# Mutating an antibody against an initiator Rep protein

The target is an initiator Rep protein domain-containing protein from Burkholderiaceae.

Target sequence: MLRMPPMPLRTIGTTTIARKEKVSTTAWAILKQDLRMTDCEAKVLTAVLTGNPVALQGHEALIPLSDLVPYRQPALTGLGEQKRNVSVKRDIQLLFEVLMKNWIIALPDGTVQGFHFVSEYALMADSQFLRFRLNRFVLVLLEQIRSSRELRDLF

Starting antibody Fv, numbered sequentially along each chain: VH: EVQLQQSGPELVKPGASVKMSCKASGYTSKYDSMHWVKQKPGQGLEWIGFILLLEAYVKYNEKFKGKATLTSDKSSSTAYMELSSLTSKDSAVYYCARRNVANSALKYWGQGTTLTVSS VL: DVLMTQTPLSLPVSLGDQASISCRSSQSLVNWDGQIFLEWYLQKPGQSPKLLIYKASNRASGVPDRFSGSGSGTDFTLKISRVEAEDLGVYYCFQSLQPPYTFGGGTKLEIK

A model of the two together, with the target as the first chain:
């Protein structure tokens, strides 16, 4: 069951995130722990969040698939090529499963909030680039974690 | 149809930096990448890196990390490459080449910028 | 890094001859979706490189049909069915599958 994300705080959610061009390392570490991300999920989503600052400003971005799908061993033709291509196809499918995953978090007021890290993604026609846009809720959530830690008002 | 116009030749001293430009005109796509290629006199072609023109993401050949810095300016449709800490080994012709993400080919090339680093 | 090896390094021909240039990669250039990321470029003396062939076998717009590309995996060939004076220059293969993207060493097509 999906719910609309809460309206982001107007001052914190848009202006602060867009101006910083980087994700707070501490806020990201806390969110990864709160969401109980696997190492694989964390690796992919870290690359998506840190790959390009325009994505943090809410703009569409491109990232090479080679940044998201690790280089596999060199392959020759025939069976070696087939094995590599099967392994890369599996890694691409896992990438999409991570991008499509519905994350669920309990908010302090008892609300159960579902969200995805990206609001849209596309594999470009050359199959070498991923085009994506980050979900605004993720950006607001990261800023709320950063602000709460800084002010200690969540304790 | 895209035309790429590169900045003029440069003659510089060792240790200096240079910033060369590549301006695109004609019909372009925001999903294009701009690539830079080095060619020493009488030698082959060497890929330096690319910049994604939508968002300024840059991928470098490891050999050129720290030597080359790729940037772009959407408002002027211009890509830039800065080369730092120049030595005579950096003397070459540098090409920009534009690639549409969908076509995966360097169809449009600039005329080249000749860099001479004289001692 | 993907190593691209071209042979021959120099190819002397007479006008009207067929020419054949080989390019071998140290790993397959066939992508997981079957697309082939190999291109051929011609650089005439004093000029910028010009795209001839993309995805191993597709001629770029304006390239004469005497140029043909073939191959898959790690072995690729550019053929010129009847060499003309305007075909002289250095031919480069190029892989754009795995960064760093890499050129072959070049093949100089020249008149005997």
């Amino acid at each position: 069951m999906l719910r609309m994300p809460p309206m982001p705080l107007r001052t914190i959610g848009t202006t602060t995130i867009a101006r910083k061009e980087k994700v707070s390392t501490t806020a990201w570490a806390i969110l990864k722990q709160d969401l109980r991300m696997t190492d694989c999920e964390a690796k992919v989503l870290t690359a998506v969040l840190t790959g390009n600052p325009v994505a943090l400003q809410g703009h569409e971005a491109l990232i090479p698939l080679s940044d998201l799908v690790p280089y596999r061993q060199p392959a020759l033709t025939g069976l070696g090529e087939q094995k590599r291509n099967v392994s890369v196809k599996r890694d691409i499918q896992l990438l999409f499963e991570v991008l499509m995953k519905n994350w669920i978090i309990a908010l302090p007021d008892g609300t159960v909030q579902g969200f995805h890290f990206v609001s849209e993604y596309a594999l470009m026609a050359d199959s070498q680039f991923l085009r994506f846009r980050l979900n605004r809720f993720v950006l607001v959530l990261l800023e709320q974690i950063r602000s709460s830690r800084e002010l200690r008002d969540l304790f | 149809e895209v035309q790429l116009q590169q900045s003029g030749p440069e003659l510089v001293k060792p240790g200096a930096s240079v910033k060369m430009s590549c301006k695109a005109s004609g019909y372009t796509s925001k999903y294009d990448s701009m690539h830079w290629v080095k060619q020493k006199p009488g030698q082959g072609l060497e890929w330096i890196g690319f910049i994604l023109l939508l968002e300024a993401y840059v991928k470098y050949n490891e050999k050129f990390k720290g030597k080359a810095t790729l940037t772009s300016d959407k408002s002027s449709s211009t890509a830039y490459m800065e080369l730092s800490s120049l030595t005579s080994k950096d003397s070459a012709v540098y090409y920009c080449a534009r690639r549409n993400v969908a076509n995966s080919a360097l169809k449009y090339w600039g005329q080249g910028t000749t860099l001479t680093v004289s001692s | 890094d993907v190593l691209m090896t071209q042979t021959p390094l120099s190819l002397p021909v007479s006008l009207g001859d067929q020419a054949s240039i080989s390019c071998r990669s140290s790993q397959s250039l066939v992508n997981w979706d079957g697309q082939i990321f190999l291109e051929w470029y011609l650089q005439k003396p004093g000029q910028s490189p010009k795209l001839l062939i993309y995805k191993a076998s597709n001629r770029a717009s304006g390239v004469p049909d005497r140029f043909s590309g073939s191959g898959s995996g790690t072995d690729f060939t550019l053929k010129i069915s009847r060499v003309e004076a305007e075909d002289l220059g250095v031919y480069y293969c190029f892989q754009s599958l795995q960064p760093p993207y890499t050129f072959g060493g070049g093949t100089k097509l020249e008149i005997k």

All structures and binding outcomes here are computed predictions, untested at the bench.

## Heavy-chain R99I and light-chain N31I

Problem: Are these mutations bad news for binding?

Solution: Yes, predicted binding suffers badly, so the starting design remains the current lead. Heavy-chain R99 hydrogen-bonds to target Q128, which an isoleucine side chain cannot do, while light-chain N31 only grazes the target. The mutant has no reliable pose, so blaming that bond is a guess.

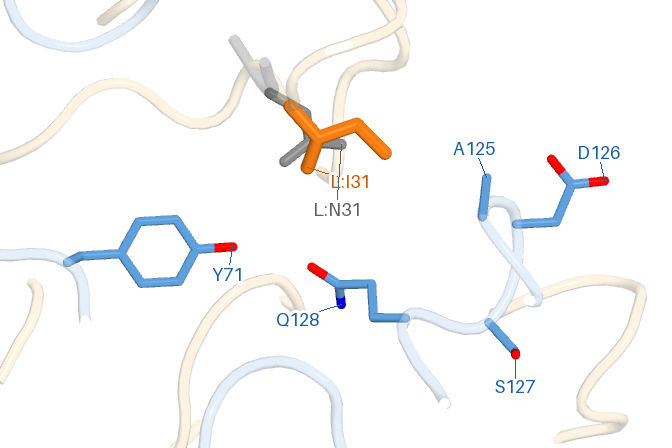
Light-chain N31I, with the old side chain in gray, the new one in orange, and target residues including S127 and Q128 in blue. Only one of the repeated predictions is pictured each time, with dashes for its possible hydrogen bonds; the text goes by what most predictions agree on, which may be fewer bonds.

## Light-chain S28V and N31D

Problem: True or false: this mutant binds less tightly than the current lead?

Solution: True, it is predicted to bind far less tightly, and its placement is uncertain. Valine lacks the hydroxyl that light-chain S28 offers target E81, and the aspartate adds negative charge to a loop touching that glutamate. Either could hurt.

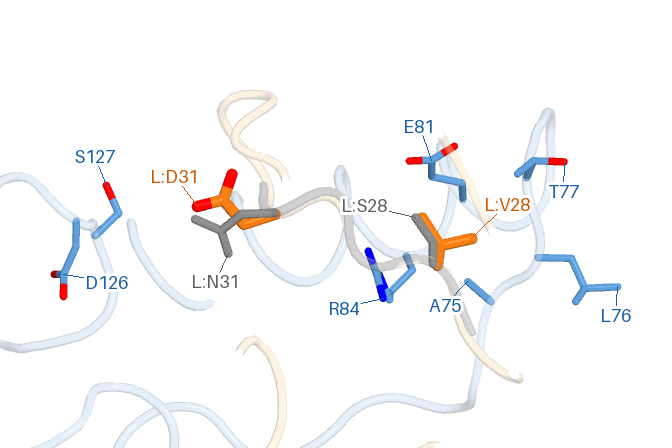
Light-chain S28V and N31D, overlaid on the earlier pose, with target E81, R84 and S127.

## Heavy-chain V101Y and light-chain S28H

Problem: Is this mutant an improvement or a regression?

Solution: Neither; modeled binding is on par, and the current lead stays. Heavy-chain Y101 keeps valine's contact with target M124, adding A125 and a backbone bond to D126. Light-chain H28 trades serine's bonds with target E81 and R84 for a backbone bond to Y71. The gains and losses may cancel.

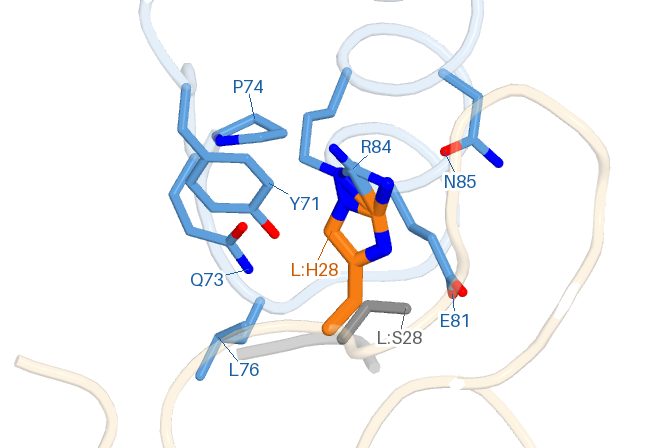
Light-chain S28H with target Y71, E81 and R84.

## Heavy-chain Y57R and light-chain L97Y

Problem: Should this pair be avoided?

Solution: No, it boosts predicted binding and becomes the current lead. Light-chain L97 only brushes target Q128, whereas tyrosine rests against target R84 and hydrogen-bonds to it, a good use of a ring with a polar tip. Heavy-chain position 57 exchanges target P64 and D67 for N52 and I63. Either mutation could supply the gain.

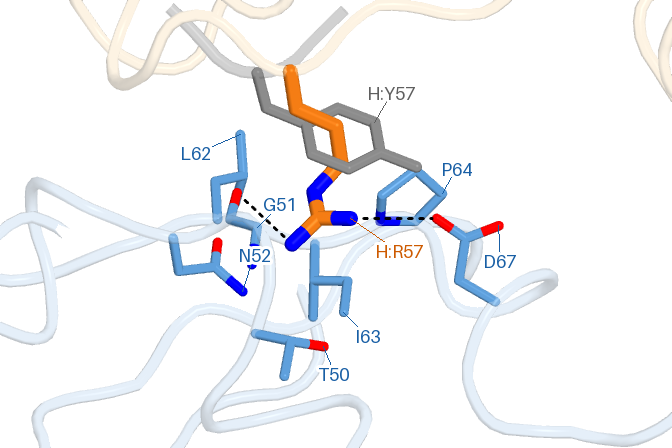
Heavy-chain Y57R with target N52, I63, P64 and D67.

## Heavy-chain E55L and R57L

Problem: Could these leucines weaken the interaction?

Solution: Yes, they are expected to weaken it greatly. In the current lead, heavy-chain E55 lies against target V54, A61 and L62, and heavy-chain R57 against target N52 and I63. This loop may need some polarity, but no dependable pose emerges to show why.

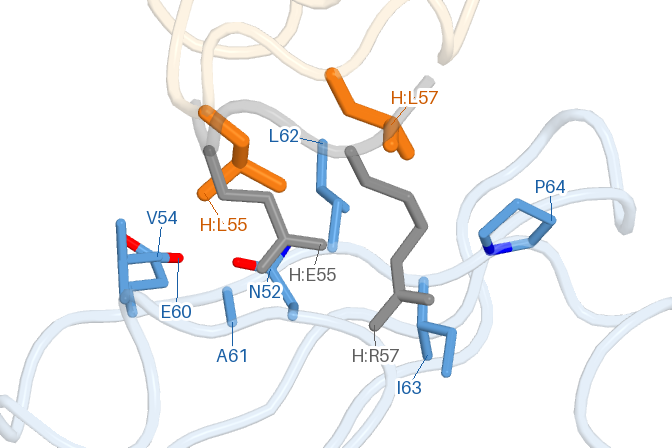
Heavy-chain E55L and R57L with target N52, V54, L62 and I63.

## Heavy-chain Y31N and R57V

Problem: Should I expect a binding boost here?

Solution: No, expect a decline. Heavy-chain Y31 hydrogen-bonds to target E60 and leans on M124 and R131, while the shorter asparagine scarcely reaches the surface. Heavy-chain V57 contacts target P64 instead of N52 and I63. Losing the tyrosine is a plausible cause, though it is not isolated.

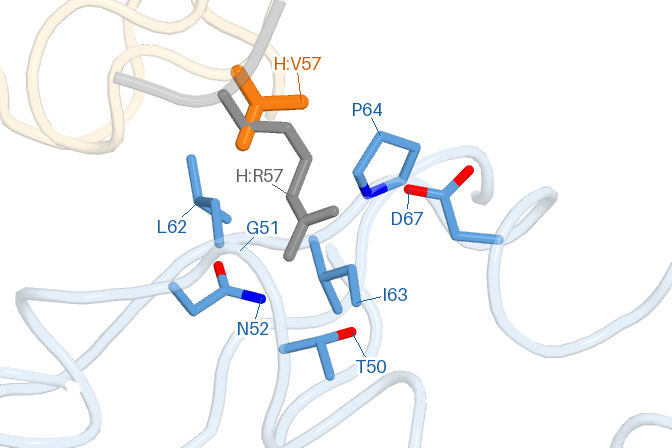
Heavy-chain R57V with target N52, I63 and P64.

## Heavy-chain Y31M and light-chain F37L

Problem: Real talk, does this pair spell trouble?

Solution: Yes, predicted binding falls sharply, with no trustworthy pose. Methionine lacks the hydroxyl that heavy-chain Y31 can offer target E60, and leucine removes the light-chain ring resting on target Q128. Either aromatic side chain may matter.

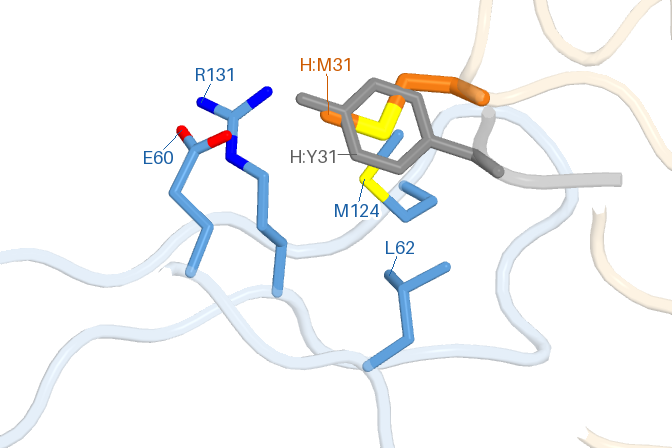
Heavy-chain Y31M with target E60, M124 and R131.

## Heavy-chain F50Y and R57L

Problem: True or false: this mutant holds the target less tightly than the current lead?

Solution: False; computed binding is roughly equal, and neither mutation is kept. Heavy-chain Y50 only skims target F129, where phenylalanine sits snugly, and heavy-chain L57 gives up target N52 and I63. These thinner contacts do not explain the tie, which suggests the arginine is dispensable here.

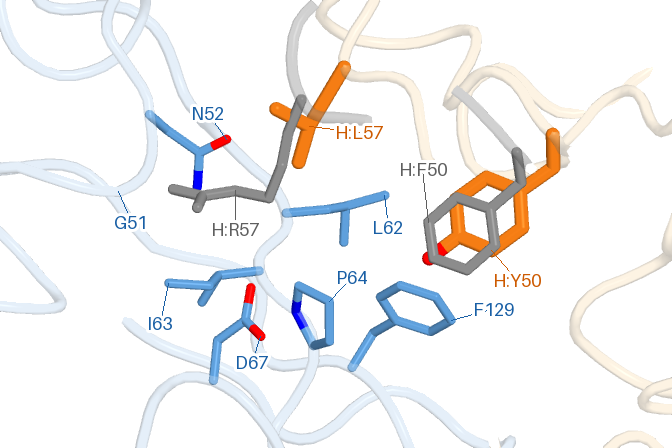
Heavy-chain R57L and F50Y with target L62, P64 and F129.

## Light-chain W32Y and F37Y

Problem: For binding, are these tyrosines a step forward or back?

Solution: Neither; the prediction is about level, so the current lead stands. Light-chain Y32 loses target L123 but keeps tryptophan's other partners, including V88, K89 and I92. Light-chain Y37 still meets target Q128 and adds a hydrogen bond to the D126 backbone. Keeping both rings probably preserves the fit.

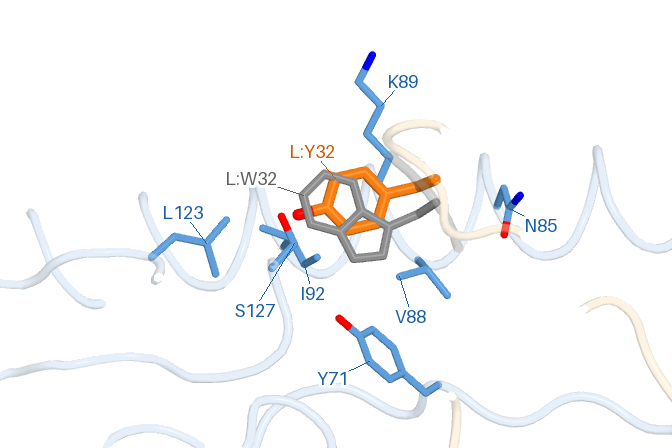
Light-chain W32Y with target V88, K89, I92 and L123.

## Heavy-chain Y31H and light-chain S28G

Problem: Should we steer clear of these mutations?

Solution: Yes, modeled binding drops steeply. Heavy-chain H31 touches target L62 but loses tyrosine's hold on E60, M124 and R131. Light-chain G28 keeps the backbone bond to target R84 but has no side chain to engage E81. Loosening both patches may explain the size of the drop.

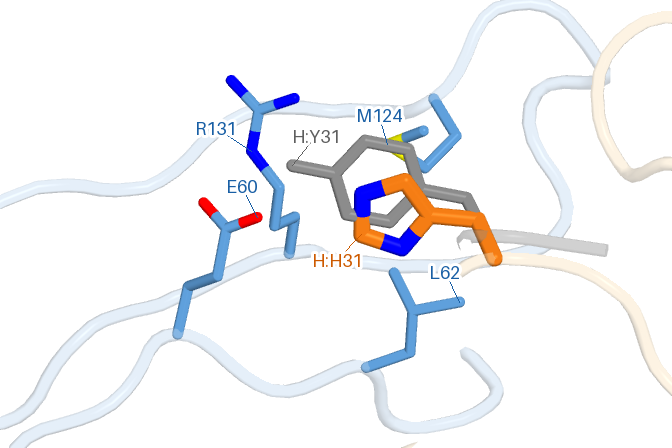
Heavy-chain Y31H with target E60, L62, M124 and R131.

## Heavy-chain Y31G and L52R

Problem: Could this pair loosen the antibody's grip?

Solution: Yes, a large loss is predicted, and the mutant cannot be placed reliably. Glycine removes the side chain that engages target E60. Arginine brings a charge to where heavy-chain L52 meets target L62 and F129, a greasy patch unlikely to welcome it.

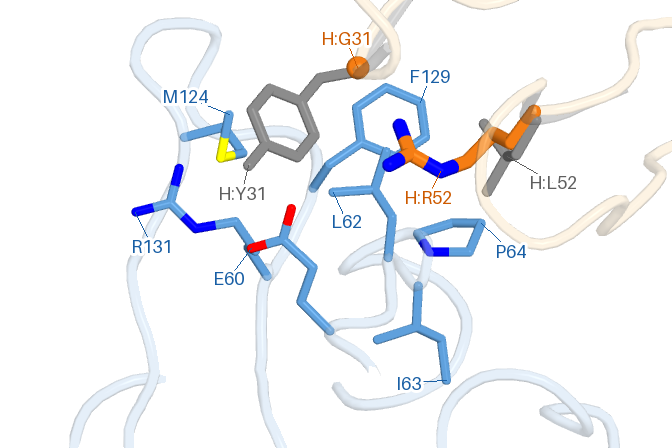
Heavy-chain L52R and Y31G, overlaid on the earlier pose, with target E60, L62 and F129.

## Heavy-chain L54V and light-chain W32T

Problem: Should I expect these smaller side chains to boost binding?

Solution: No, a decline is predicted, along with a different pose. Heavy-chain position 54 leaves target E60, A61 and L62 for L107 and P108. Light-chain T32 makes no lasting contact, whereas tryptophan covers the target helix around V88. The larger residues may hold the original orientation.

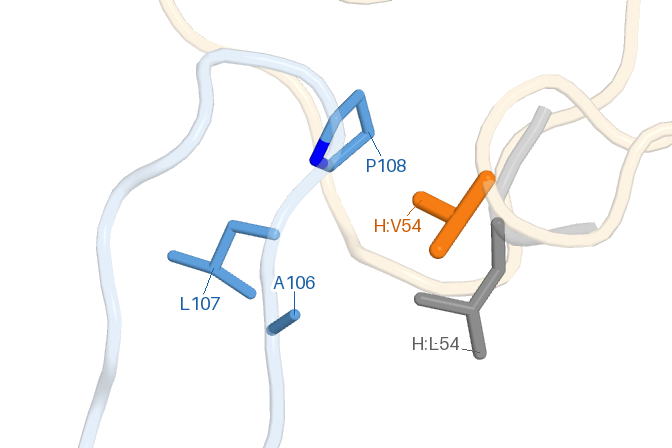
Heavy-chain L54V with target A106, L107 and P108, the old binder overlaid on the new pose.

## Heavy-chain E55L and light-chain W32Y

Problem: Is this combination bad news for binding?

Solution: Yes, computed binding suffers severely, and no convincing pose appears. Light-chain W32Y is tolerated alongside F37Y, while heavy-chain E55L fares poorly in both its pairings. Suspicion therefore falls on leucine replacing the glutamate beside target V54, A61 and L62.

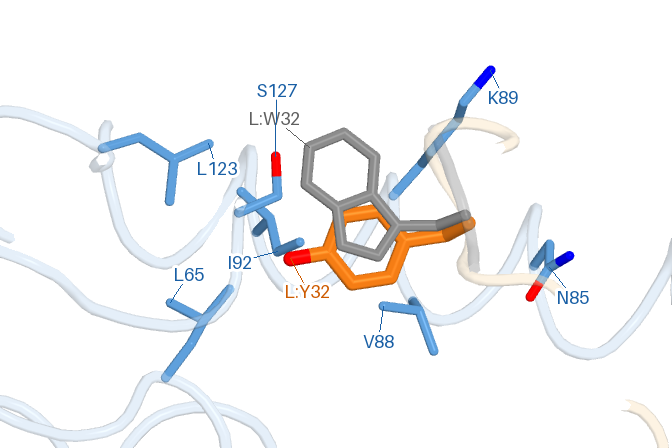
Light-chain W32Y, overlaid on the earlier pose, with target V88, I92 and L123.

## Heavy-chain Y31R and L54K

Problem: True or false: these mutations leave binding weaker than in the current lead?

Solution: True, it is predicted to be far weaker. Both original residues touch target E60, so positive charges might look attractive. However, they may disrupt packing on target M124 and L62 or be repelled by R131. Without a credible pose, the cause stays open.

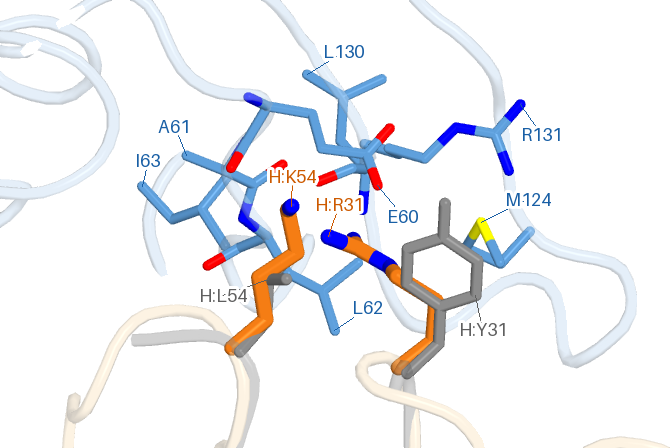
Heavy-chain Y31R and L54K, overlaid on the earlier pose, with target E60, L62 and R131.

## Heavy-chain L52P and light-chain S96I

Problem: Is this an improvement or a regression from the current lead?

Solution: A large predicted regression, with no settled pose. Proline could distort the heavy-chain loop over target L62 and F129. Light-chain S96 bonds to target Q128 through its backbone, and a bulky isoleucine might push that contact apart.

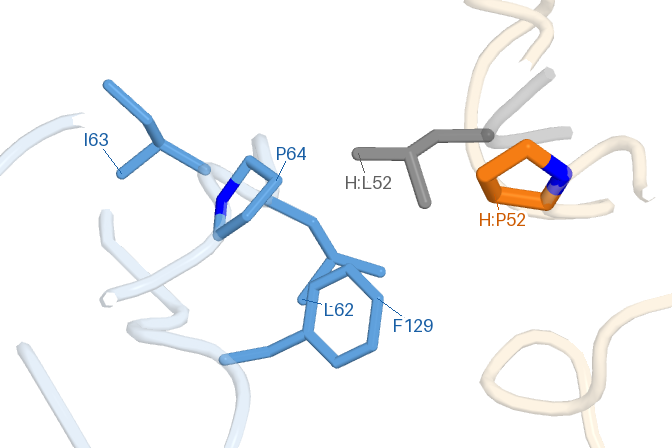
Heavy-chain L52P with target L62 and F129.

## Heavy-chain E55N and A102T

Problem: Should these mutations be avoided?

Solution: No, predicted binding rises, and this mutant becomes the current lead. Heavy-chain N55 keeps glutamate's contacts with target V54, A61 and L62. It also restores a hydrogen bond to the L62 backbone, present at the start but missing in the previous lead. Heavy-chain T102 grazes target A125 and D126, where alanine has no steady contact. The amide's bond may explain the gain, but the two mutations are not tested separately.

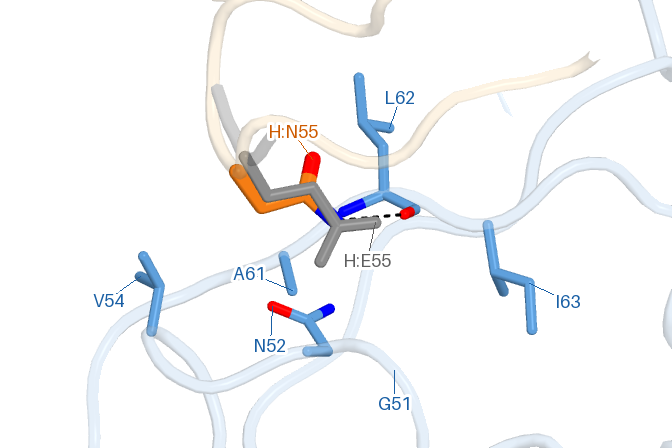
Heavy-chain E55N with target V54, A61 and L62.

## Heavy-chain F50I and L52K

Problem: Could these changes weaken the interaction?

Solution: Yes, much weaker binding is expected, so the current lead stays. Heavy-chain F50 and L52 together cover target L62, P64 and F129. Removing a ring and adding a charge probably spoils this nonpolar fit, though the mutant's pose is too uncertain to tell.

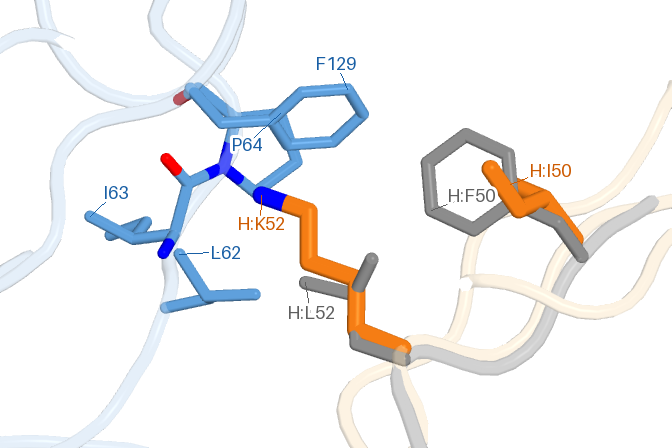
Heavy-chain L52K and F50I, overlaid on the earlier pose, with target L62, P64 and F129.

## The final design: heavy-chain E55N, Y57R and A102T with light-chain L97Y

The best design overall is predicted to bind far better than the start, with moderate confidence in its modeled interface.

Final sequence: VH: EVQLQQSGPELVKPGASVKMSCKASGYTSKYDSMHWVKQKPGQGLEWIGFILLLNARVKYNEKFKGKATLTSDKSSSTAYMELSSLTSKDSAVYYCARRNVTNSALKYWGQGTTLTVSS VL: DVLMTQTPLSLPVSLGDQASISCRSSQSLVNWDGQIFLEWYLQKPGQSPKLLIYKASNRASGVPDRFSGSGSGTDFTLKISRVEAEDLGVYYCFQSYQPPYTFGGGTKLEIK

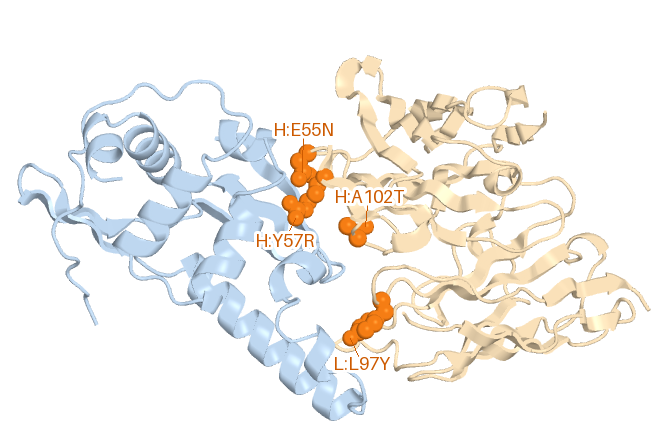
The final complex, with the target in pale blue, the binder in pale orange and the mutated side chains as orange spheres.

## What this target wants

Because the mutations come in pairs, preferences at single positions are inferences. On the heavy chain, the predictions favor tyrosine at 31 against target E60, M124 and R131, and leucines at 52 and 54 around target L62. They also favor an aromatic ring at heavy-chain 50 near target F129, and a polar residue at 55, such as asparagine, that can bond to the target backbone. In the final model, heavy-chain K30 forms a salt bridge with target E60, heavy-chain R57 and K59 with target D67, and heavy-chain R99 with target D126.

On the light chain, the predictions favor tryptophan or tyrosine at 32 against target V88 and I92, a ring at 37 over target Q128, and tyrosine at 97 against target R84. Serine or histidine at 28 keeps contact with target E81.

They argue against replacing heavy-chain Y31, putting positive charge at heavy-chain 52 or 54, introducing heavy-chain P52 or L55, and shrinking light-chain W32 to threonine.